The binder covered a patch of β-strands and adjoining loops on an endonuclease/exonuclease/phosphatase domain-containing protein from Brachypodium distachyon. This surface offered aromatic and aliphatic side chains, exposed backbone groups and a few charges.

Target sequence: MSTPNPRILVWNARGLNSRAKRCVVYQVVVAANACIVCVQESKLQVVTPDIVRQCFGSEYNDFFYLPSQGTRGGIILAWKSEAVSLSHPHLSEHTLTARVNLQDRCWWLTGVYGPHRVADKPAFLQKIRDVRDLHAGPWAIMGDFNLIVNPEDKSNCRIHRGLMGRY

Starting binder, a 118-residue nanobody: EVQLQASGGGLVQPGGSLRLSCAASGIILSDYLMSWYRQAPGKQREVVATIFTSGSTRYQDSVEGRFTISRDMAKNTVYLQMNSLKPEDTAVYFCNAHWYTGNPAEYWGQGTQVTVSS

Predicted structure:
């Protein structure tokens, strides 16, 4: 039976350069047992398969990433390719968008790592609308660290649908 | 057989302008993060400007407002327009293409020298 709600872990890891942090991330990812993992603030300019295995485990065998700029930003979008297929990556300064194919459904998923200054949020939100305008059809945006999808919790992974809507 | 050919460097007076070009073959520009790096003598190579697959851009703080990265998809070429040049902009400039998926790859062009002196 297919389910309409894939589990997606969304988490701001605050850097993945230390082995200790990679171990913490790994424990969180294992506990979440999500089919898609979106980590923000990786602080990695290059993301390799070895780094993904250390951070998420061998079940997350495919990924896209947005490189950090020095010590700022970075997004990793990794998935279990046996459960879901992601394609058509689209990168901007603050976003990583991919097309998600889950059985008969496809939709766009955008991971964000926004500016830390509140004053920069209006311009950032306009850039998000620009990303939406480039990707027709169903669209979900995630990037708030409050949106960790809990596999034991019936929490609605559609919390961010209200933020963007099916505009 | 990815090739990035950078050109357009030269000697220019302070306040002058140059436009660097990076002609790419073997890749489609919209699939890569394209960047310009520079390396001054005795210093580490540093990123100056990036154009993302979306077309959005990001600049090093010291060049923002003076440099503009752009791309021409029809010519498969990335540009760096450098205005209001300063002596501290003197460096070898490199074009870079960065692949961001499961087998990450970077491709580098040959450097082109930019010298800003009176």
């Amino acid at each position: 039976m297919s389910t309409p709600n894939p589990r997606i872990l969304v988490w701001n890891a605050r850097g993945l350069n230390s082995r200790a942090k990679r171990c913490v991330v790994y424990q969180v990812v294992v506990a979440a047992n999500a089919c898609i993992v979106c980590v923000q603030e990786s602080k990695l300019q290059v993301v390799t398969p070895d780094i993904v295995r250390q951070c998420f485990g061998s079940e997350y065998n495919d990924f896209f990433y947005l490189p950090s700029q020095g010590t700022r930003g970075g997004i990793i979008l990794a998935w279990k390719s046996e459960a879901v297929s992601l394609s058509h990556p689209h990168l901007s300064e603050h976003t990583l968008t991919a097309r998600v194919n889950l059985q008969d459904r496809c939709w766009w998923l955008t991971g964000v790592y926004g500016p830390h200054r509140v004053a920069d949020k209006p311009a950032f939100l306009q850039k998000i609308r620009d990303v939406r305008d480039l990707h027709a059809g169903p669209w979900a945006i995630m990037g708030d660290f409050n949106l960790i999808v809990n596999p034991e919790d019936k929490s609605n992974c559609r919390i961010h649908r209200g933020l963007m809507g099916r505009y | 057989e990815v090739q990035l050919q950078a050109s357009g460097g030269g000697l220019v007076q302070p306040g002058g302008s140059l436009r660097l070009s990076c002609a790419a073959s073997g890749i489609i520009l919209s699939d890569y993060l394209m960047s310009w790096y520079r390396q001054a003598p005795g210093k580490q190579r540093e990123v100056v400007a990036t154009i993302f697959t979306s077309g959005s851009t990001r600049y090093q703080d010291s060049v923002e407002g003076r440099f503009t990265i752009s791309r021409d998809m029809a010519k498969n070429t990335v540009y760096l327009q450098m205005n209001s040049l300063k002596p501290e902009d003197t460096a070898v400039y490199f074009c870079n293409a960065h692949w961001y998926t499961g087998n990450p790859a970077e491709y580098w062009g040959q450097g082109t020298q930019v010298t800003v002196s009176s």

All structures and binding changes described here were computed, not measured. Residues are numbered sequentially along each chain, without an antibody numbering scheme.

Initially, the binder's Leu33 (CDR1), Phe52 (CDR2) and Tyr100 (CDR3) converged on target Leu91. Each variant was made from, and compared with, the best design so far, called the working design.

## Variant 1

Leu33→Met and Phe52→Trp left predicted affinity about level. Met33 kept contact with target Pro67 but lost Leu91. Trp52 retained phenylalanine's contacts with target Leu66, Leu91, Ser92 and Glu93 and added Gln69. A larger aromatic ring apparently fitted, but the pair was not kept.

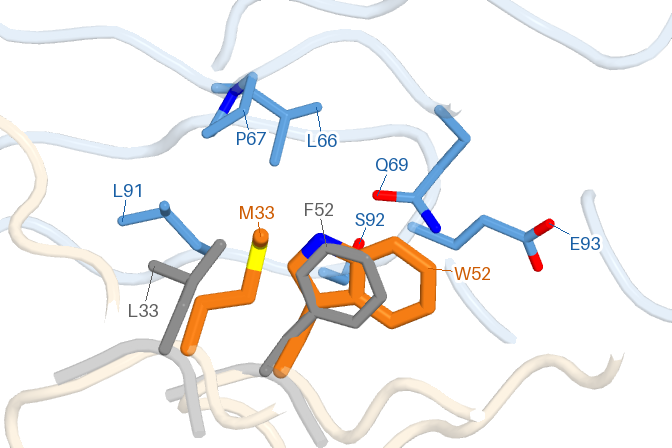
Leu33→Met and Phe52→Trp near target Leu66, Pro67 and Leu91, with old side chains gray, new ones orange and target residues blue. Only one of the repeated predictions is pictured each time, with dashes for its possible hydrogen bonds; the text counts only contacts that most of the models share.

## Variant 2

With Thr57→Lys and Arg58→Lys in CDR2 and Trp99→Ile in CDR3, predicted affinity fell sharply. Thr57 and Trp99 had only grazed the target, whereas Arg58 had lain against its Gln69 and formed a salt bridge with Glu93. Losing arginine's broad guanidinium group was a plausible cause, but no reliable complex emerged to confirm this.

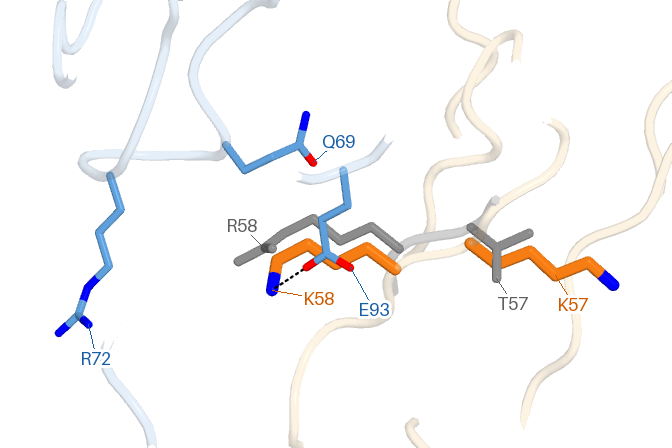
Thr57→Lys and Arg58→Lys near target Gln69, Arg72 and Glu93.

## Variant 3

Trp99→Gly made little difference to predicted affinity and was not retained. Tryptophan had brushed target Tyr65; glycine hydrogen-bonded to it through the backbone, while binder Tyr100 stopped packing against it. The indole ring therefore seemed dispensable.

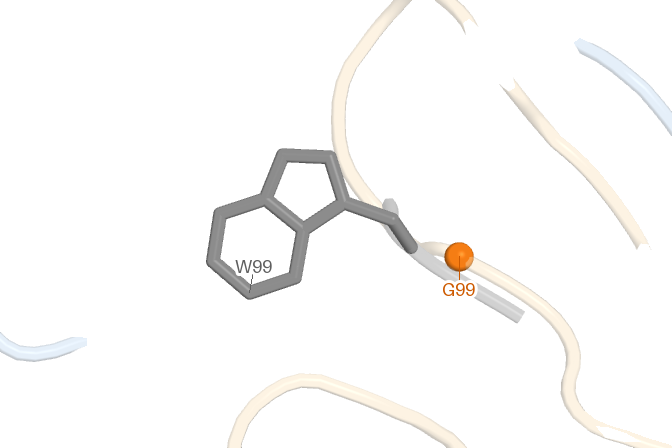
Trp99→Gly, with no target residue near enough to draw.

## Variant 4

Predicted affinity fell with His98→Gln in CDR3. Glutamine preserved the hydrogen bond to target Tyr65 and added one to the Gln45 backbone, but gave up histidine's packing against Pro67. In this setting, the extra bond apparently did not compensate for the ring.

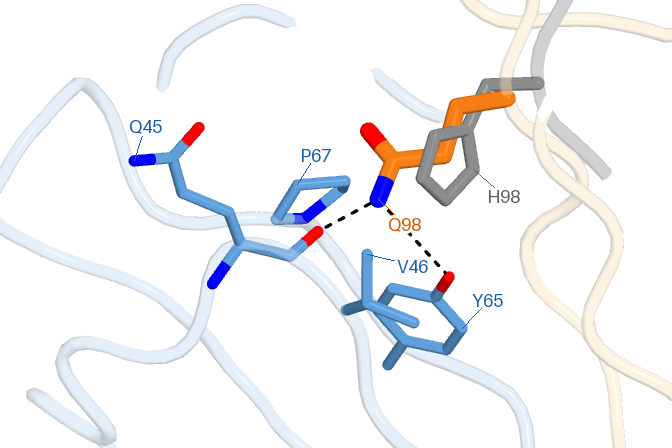
His98→Gln among target Gln45, Tyr65 and Pro67.

## Variant 5

Three CDR3 replacements, His98→Trp, Tyr100→Trp and Pro104→Leu, brought a steep fall in predicted affinity. The original residues had covered target Tyr65 and Pro67 (His98), Tyr65, Pro89 and Leu91 (Tyr100), and Val46 and Thr48 (Pro104). Bulkier side chains may have crowded this surface, although the variant could not be placed reliably.

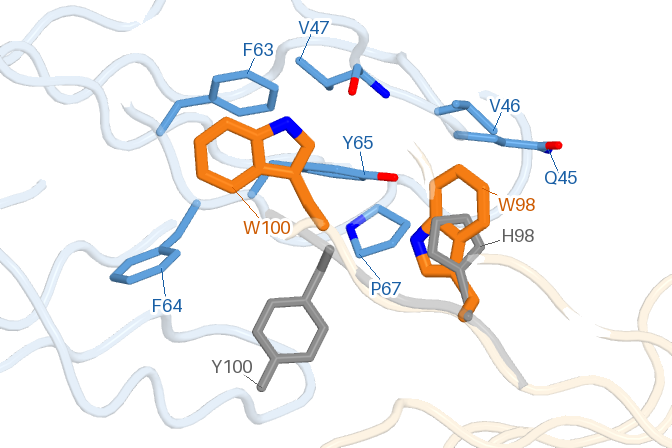
His98→Trp and Tyr100→Trp, laid onto the earlier pose, near target Phe64, Tyr65 and Pro67.

## Variant 6

Ser54→His in CDR2 was combined with Trp99→Gly and Glu106→Gln in CDR3, and predicted affinity rose. His54 still met target His90 but lacked serine's contact with Ser92 and hydrogen bonds to Leu91. Gly99 again bonded to target Tyr65, and Gln106 lightly touched Val46, where glutamate had made no steady contact. Since Trp99→Gly alone had been neutral, the gain probably involved position 54 or 106. All three replacements entered the working design.

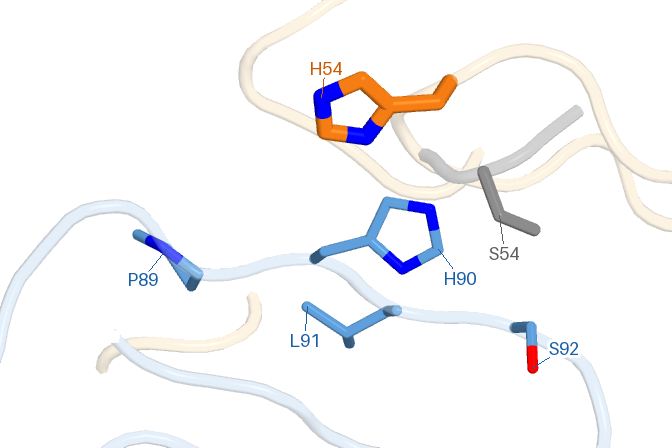
Ser54→His beside target His90, Leu91 and Ser92.

## Variant 7

After Leu33→Phe and Arg58→Lys, predicted affinity fell heavily. Leu33 had rested against target Pro67 and Leu91, and Arg58 had hydrogen-bonded to Gln69 and contacted Glu93. Without a trustworthy structure, crowding by phenylalanine could not be distinguished from the loss of arginine.

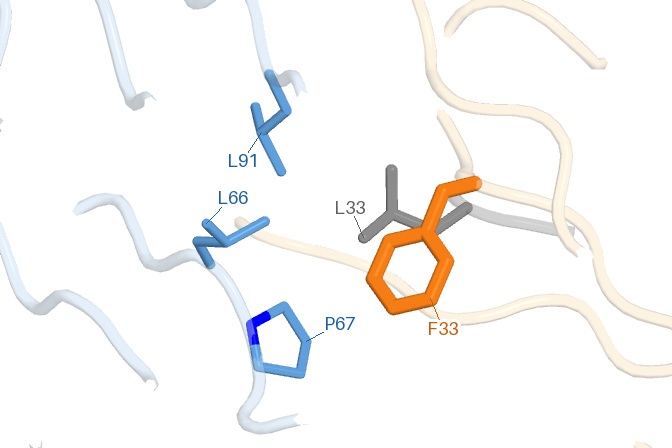
Leu33→Phe near target Leu66, Pro67 and Leu91.

## Variant 8

Predicted affinity rose with Asp31→Ile in CDR1 and His98→Gln, and both were carried forward. Neither residue at position 31 touched the target steadily. Gln98 kept hydrogen bonds to target Gln45 and Tyr65 but lost histidine's packing. Elsewhere, binder Arg58 gained bonds to the backbone of target Pro67 and Ser68, binder Val47 bonded to target Gln69, and binder Thr53 released target Leu91. Because His98→Gln alone had been unfavorable, either its effect depended on context or Ile31 outweighed it.

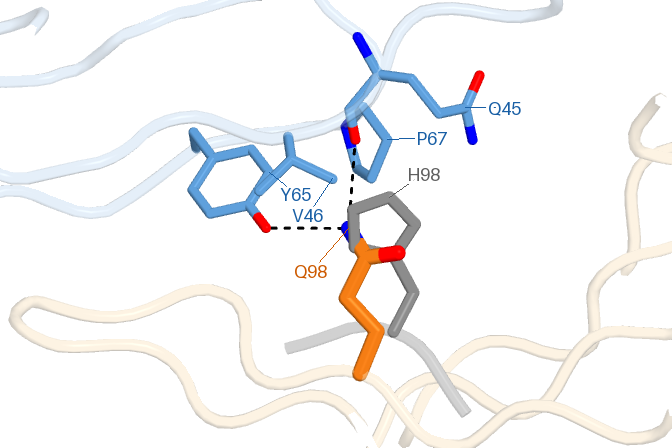
His98→Gln beside target Gln45, Val46, Tyr65 and Pro67.

## Variant 9

Ser56→Tyr in CDR2, together with Tyr100→Leu and Pro104→Val, produced a large fall in predicted affinity. Ser56 had been peripheral, but Tyr100 had paired with the backbone of target Tyr65 and covered Pro89 and Leu91, while Pro104 had met Phe63 and Tyr65. Disrupted CDR3 packing was a reasonable explanation, though no dependable pose was obtained.

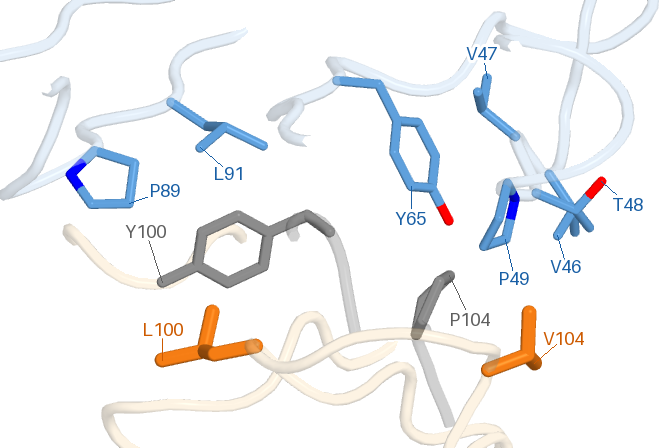
Tyr100→Leu and Pro104→Val, laid onto the earlier pose, near target Val46, Tyr65, Pro89 and Leu91.

## Variant 10

With Arg58→Asn and Gly102→Asp, predicted affinity fell far below that of the working design. Arg58 had hydrogen-bonded along the target's Pro67–Gln69 loop, and Gly102 in CDR3 had paired with the backbone of target Phe63. Asparagine may have been too short, or aspartate may have restricted the binder's loop; the new arrangement remained uncertain.

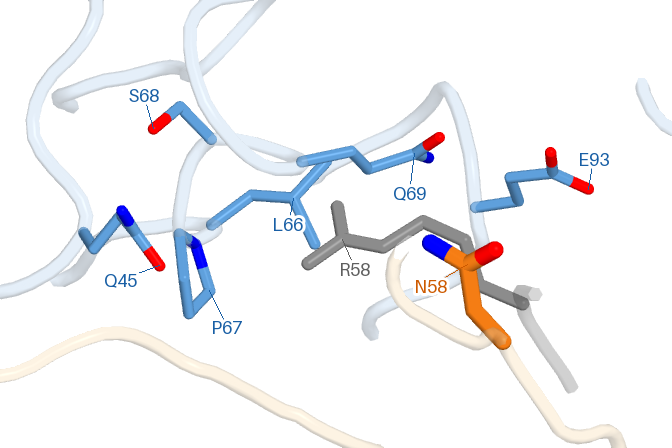
Arg58→Asn near target Pro67, Ser68, Gln69 and Glu93.

## Variant 11

The combination of Phe52→Met, Arg58→Lys and Gly102→Thr made predicted affinity fall sharply. It removed the ring against target Leu66 and Leu91, the guanidinium beside Gln69 and the flexible glycine at Phe63. No credible complex resulted, and the three effects could not be separated.

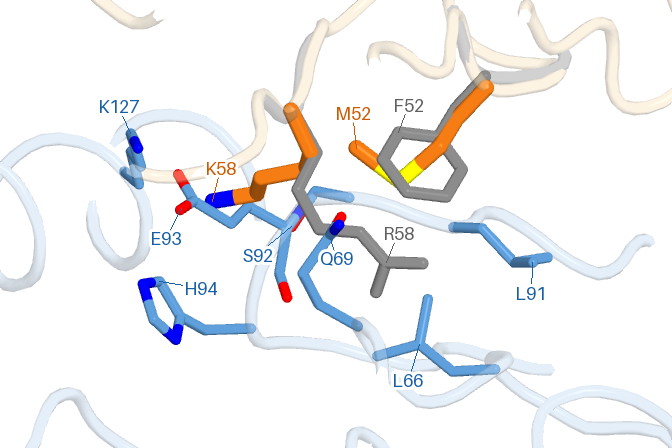
Phe52→Met and Arg58→Lys, laid onto the earlier pose, near target Leu66, Gln69, Leu91 and Glu93.

## Variant 12

Phe52→Val and Tyr100→Leu led to a marked fall in predicted affinity, and the binder shifted. Val52 touched target Pro67 and Leu91 but no longer reached Leu66, Ser92 or Glu93. Leu100 retained only target Pro89, losing Leu91 and both the packing and backbone bond with Tyr65. Smaller, branched side chains seemed unable to cover what the two rings had spanned.

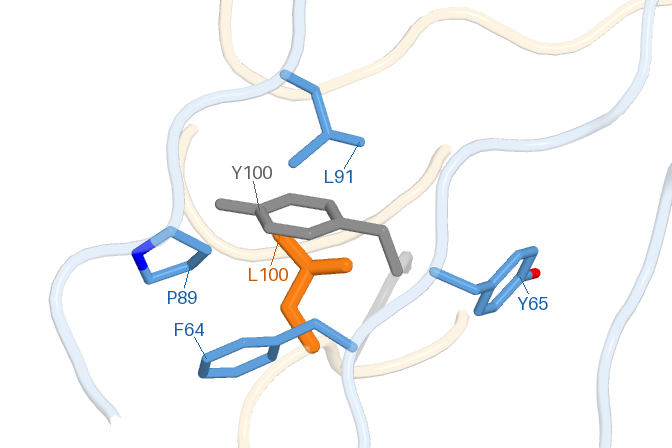
Tyr100→Leu near target Tyr65, Pro89 and Leu91.

## Variant 13

His54→Asp alone caused predicted affinity to fall steeply. Aspartate kept contact with target His90 and added packing with Ser92, a backbone bond to Leu91 and a salt bridge with Lys127. These gains did not explain the result, although the cost of stripping water from a carboxylate may have contributed.

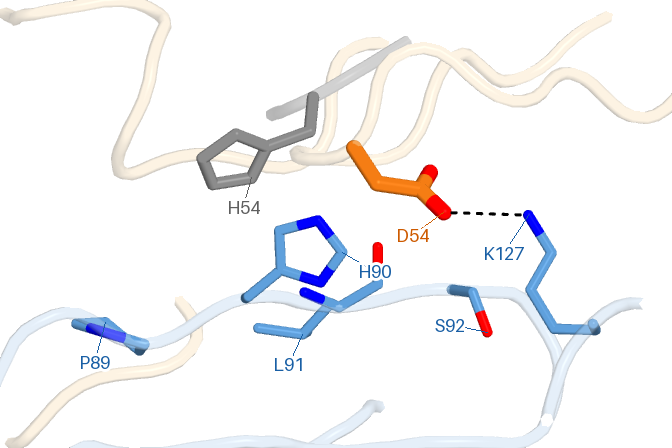
His54→Asp near target His90, Leu91, Ser92 and Lys127.

## Variant 14

With Ser56→Phe and Tyr59→Ala in CDR2 and Asn103→Ser in CDR3, predicted affinity fell greatly. All three original residues had made only glancing contacts; Phe56 now leaned on target Ser92, while Ala59 and Ser103 had no steady partner. Binder Arg58 exchanged its bonds to the backbone of target Pro67 and Ser68 for a salt bridge with Glu93, suggesting a partly indirect loss.

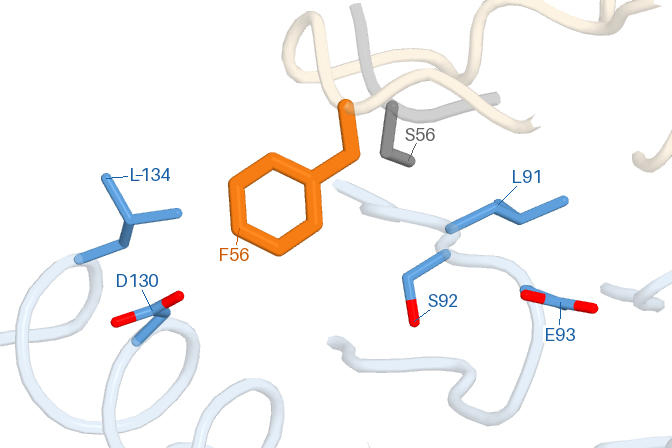
Ser56→Phe near target Leu91, Ser92 and Glu93.

## Variant 15

Leu29→Ser in CDR1 gave a large rise in predicted affinity and was kept. Neither side chain contacted the target steadily, but the pose shifted, bringing binder Tyr32 against target Phe64, Pro89 and Leu91. Binder Gln98 lost its earlier hydrogen bonds, and binder Asp61 lost a salt bridge with target Arg117. The smaller residue may have let CDR1 settle differently, exchanging polar contacts for aromatic packing.

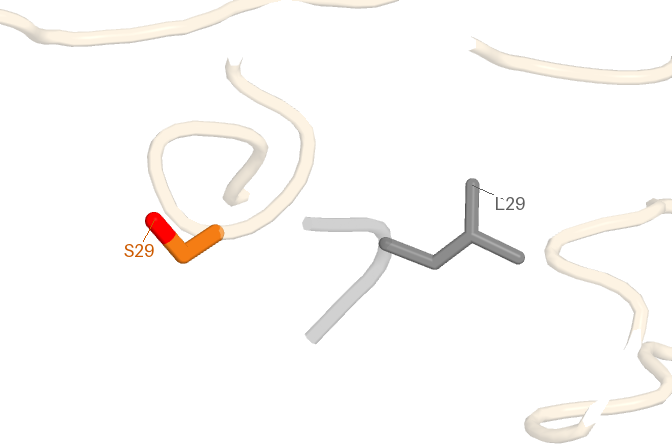
Leu29→Ser, with the old binder laid onto the new pose and no target residue near enough to draw.

## The resulting design

Variant 15 was the best overall, with predicted affinity far above the start. It carried Leu29→Ser, Asp31→Ile, Ser54→His, His98→Gln, Trp99→Gly and Glu106→Gln.

Final sequence: EVQLQASGGGLVQPGGSLRLSCAASGIISSIYLMSWYRQAPGKQREVVATIFTHGSTRYQDSVEGRFTISRDMAKNTVYLQMNSLKPEDTAVYFCNAQGYTGNPAQYWGQGTQVTVSS

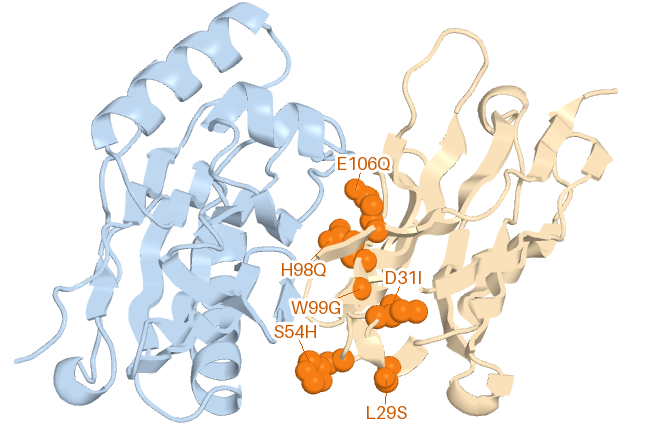
The final complex, with the target pale blue, the binder pale orange and side chains differing from the start as orange spheres.

The predictions favored broad nonpolar coverage of the target's Phe64, Leu66, Pro67, Pro89 and Leu91, supplied by aromatic residues at binder positions 32, 52 and 100, leucine at 33 and proline at 104. Around this core, they favored arginine at 58 for bonding to the target's Pro67–Gln69 loop and histidine at 54 against target His90, while glutamines at 98 and 106 bonded to target Tyr65. Outside the interface, serine was preferred to leucine at 29.

The clearest replacement to avoid was aspartate at 54. Predicted affinity also fell in every variant that replaced binder Arg58, Tyr100, Gly102 or Pro104, removed the ring at 52, or placed an aromatic residue at 56, although these changes were tested only in combinations.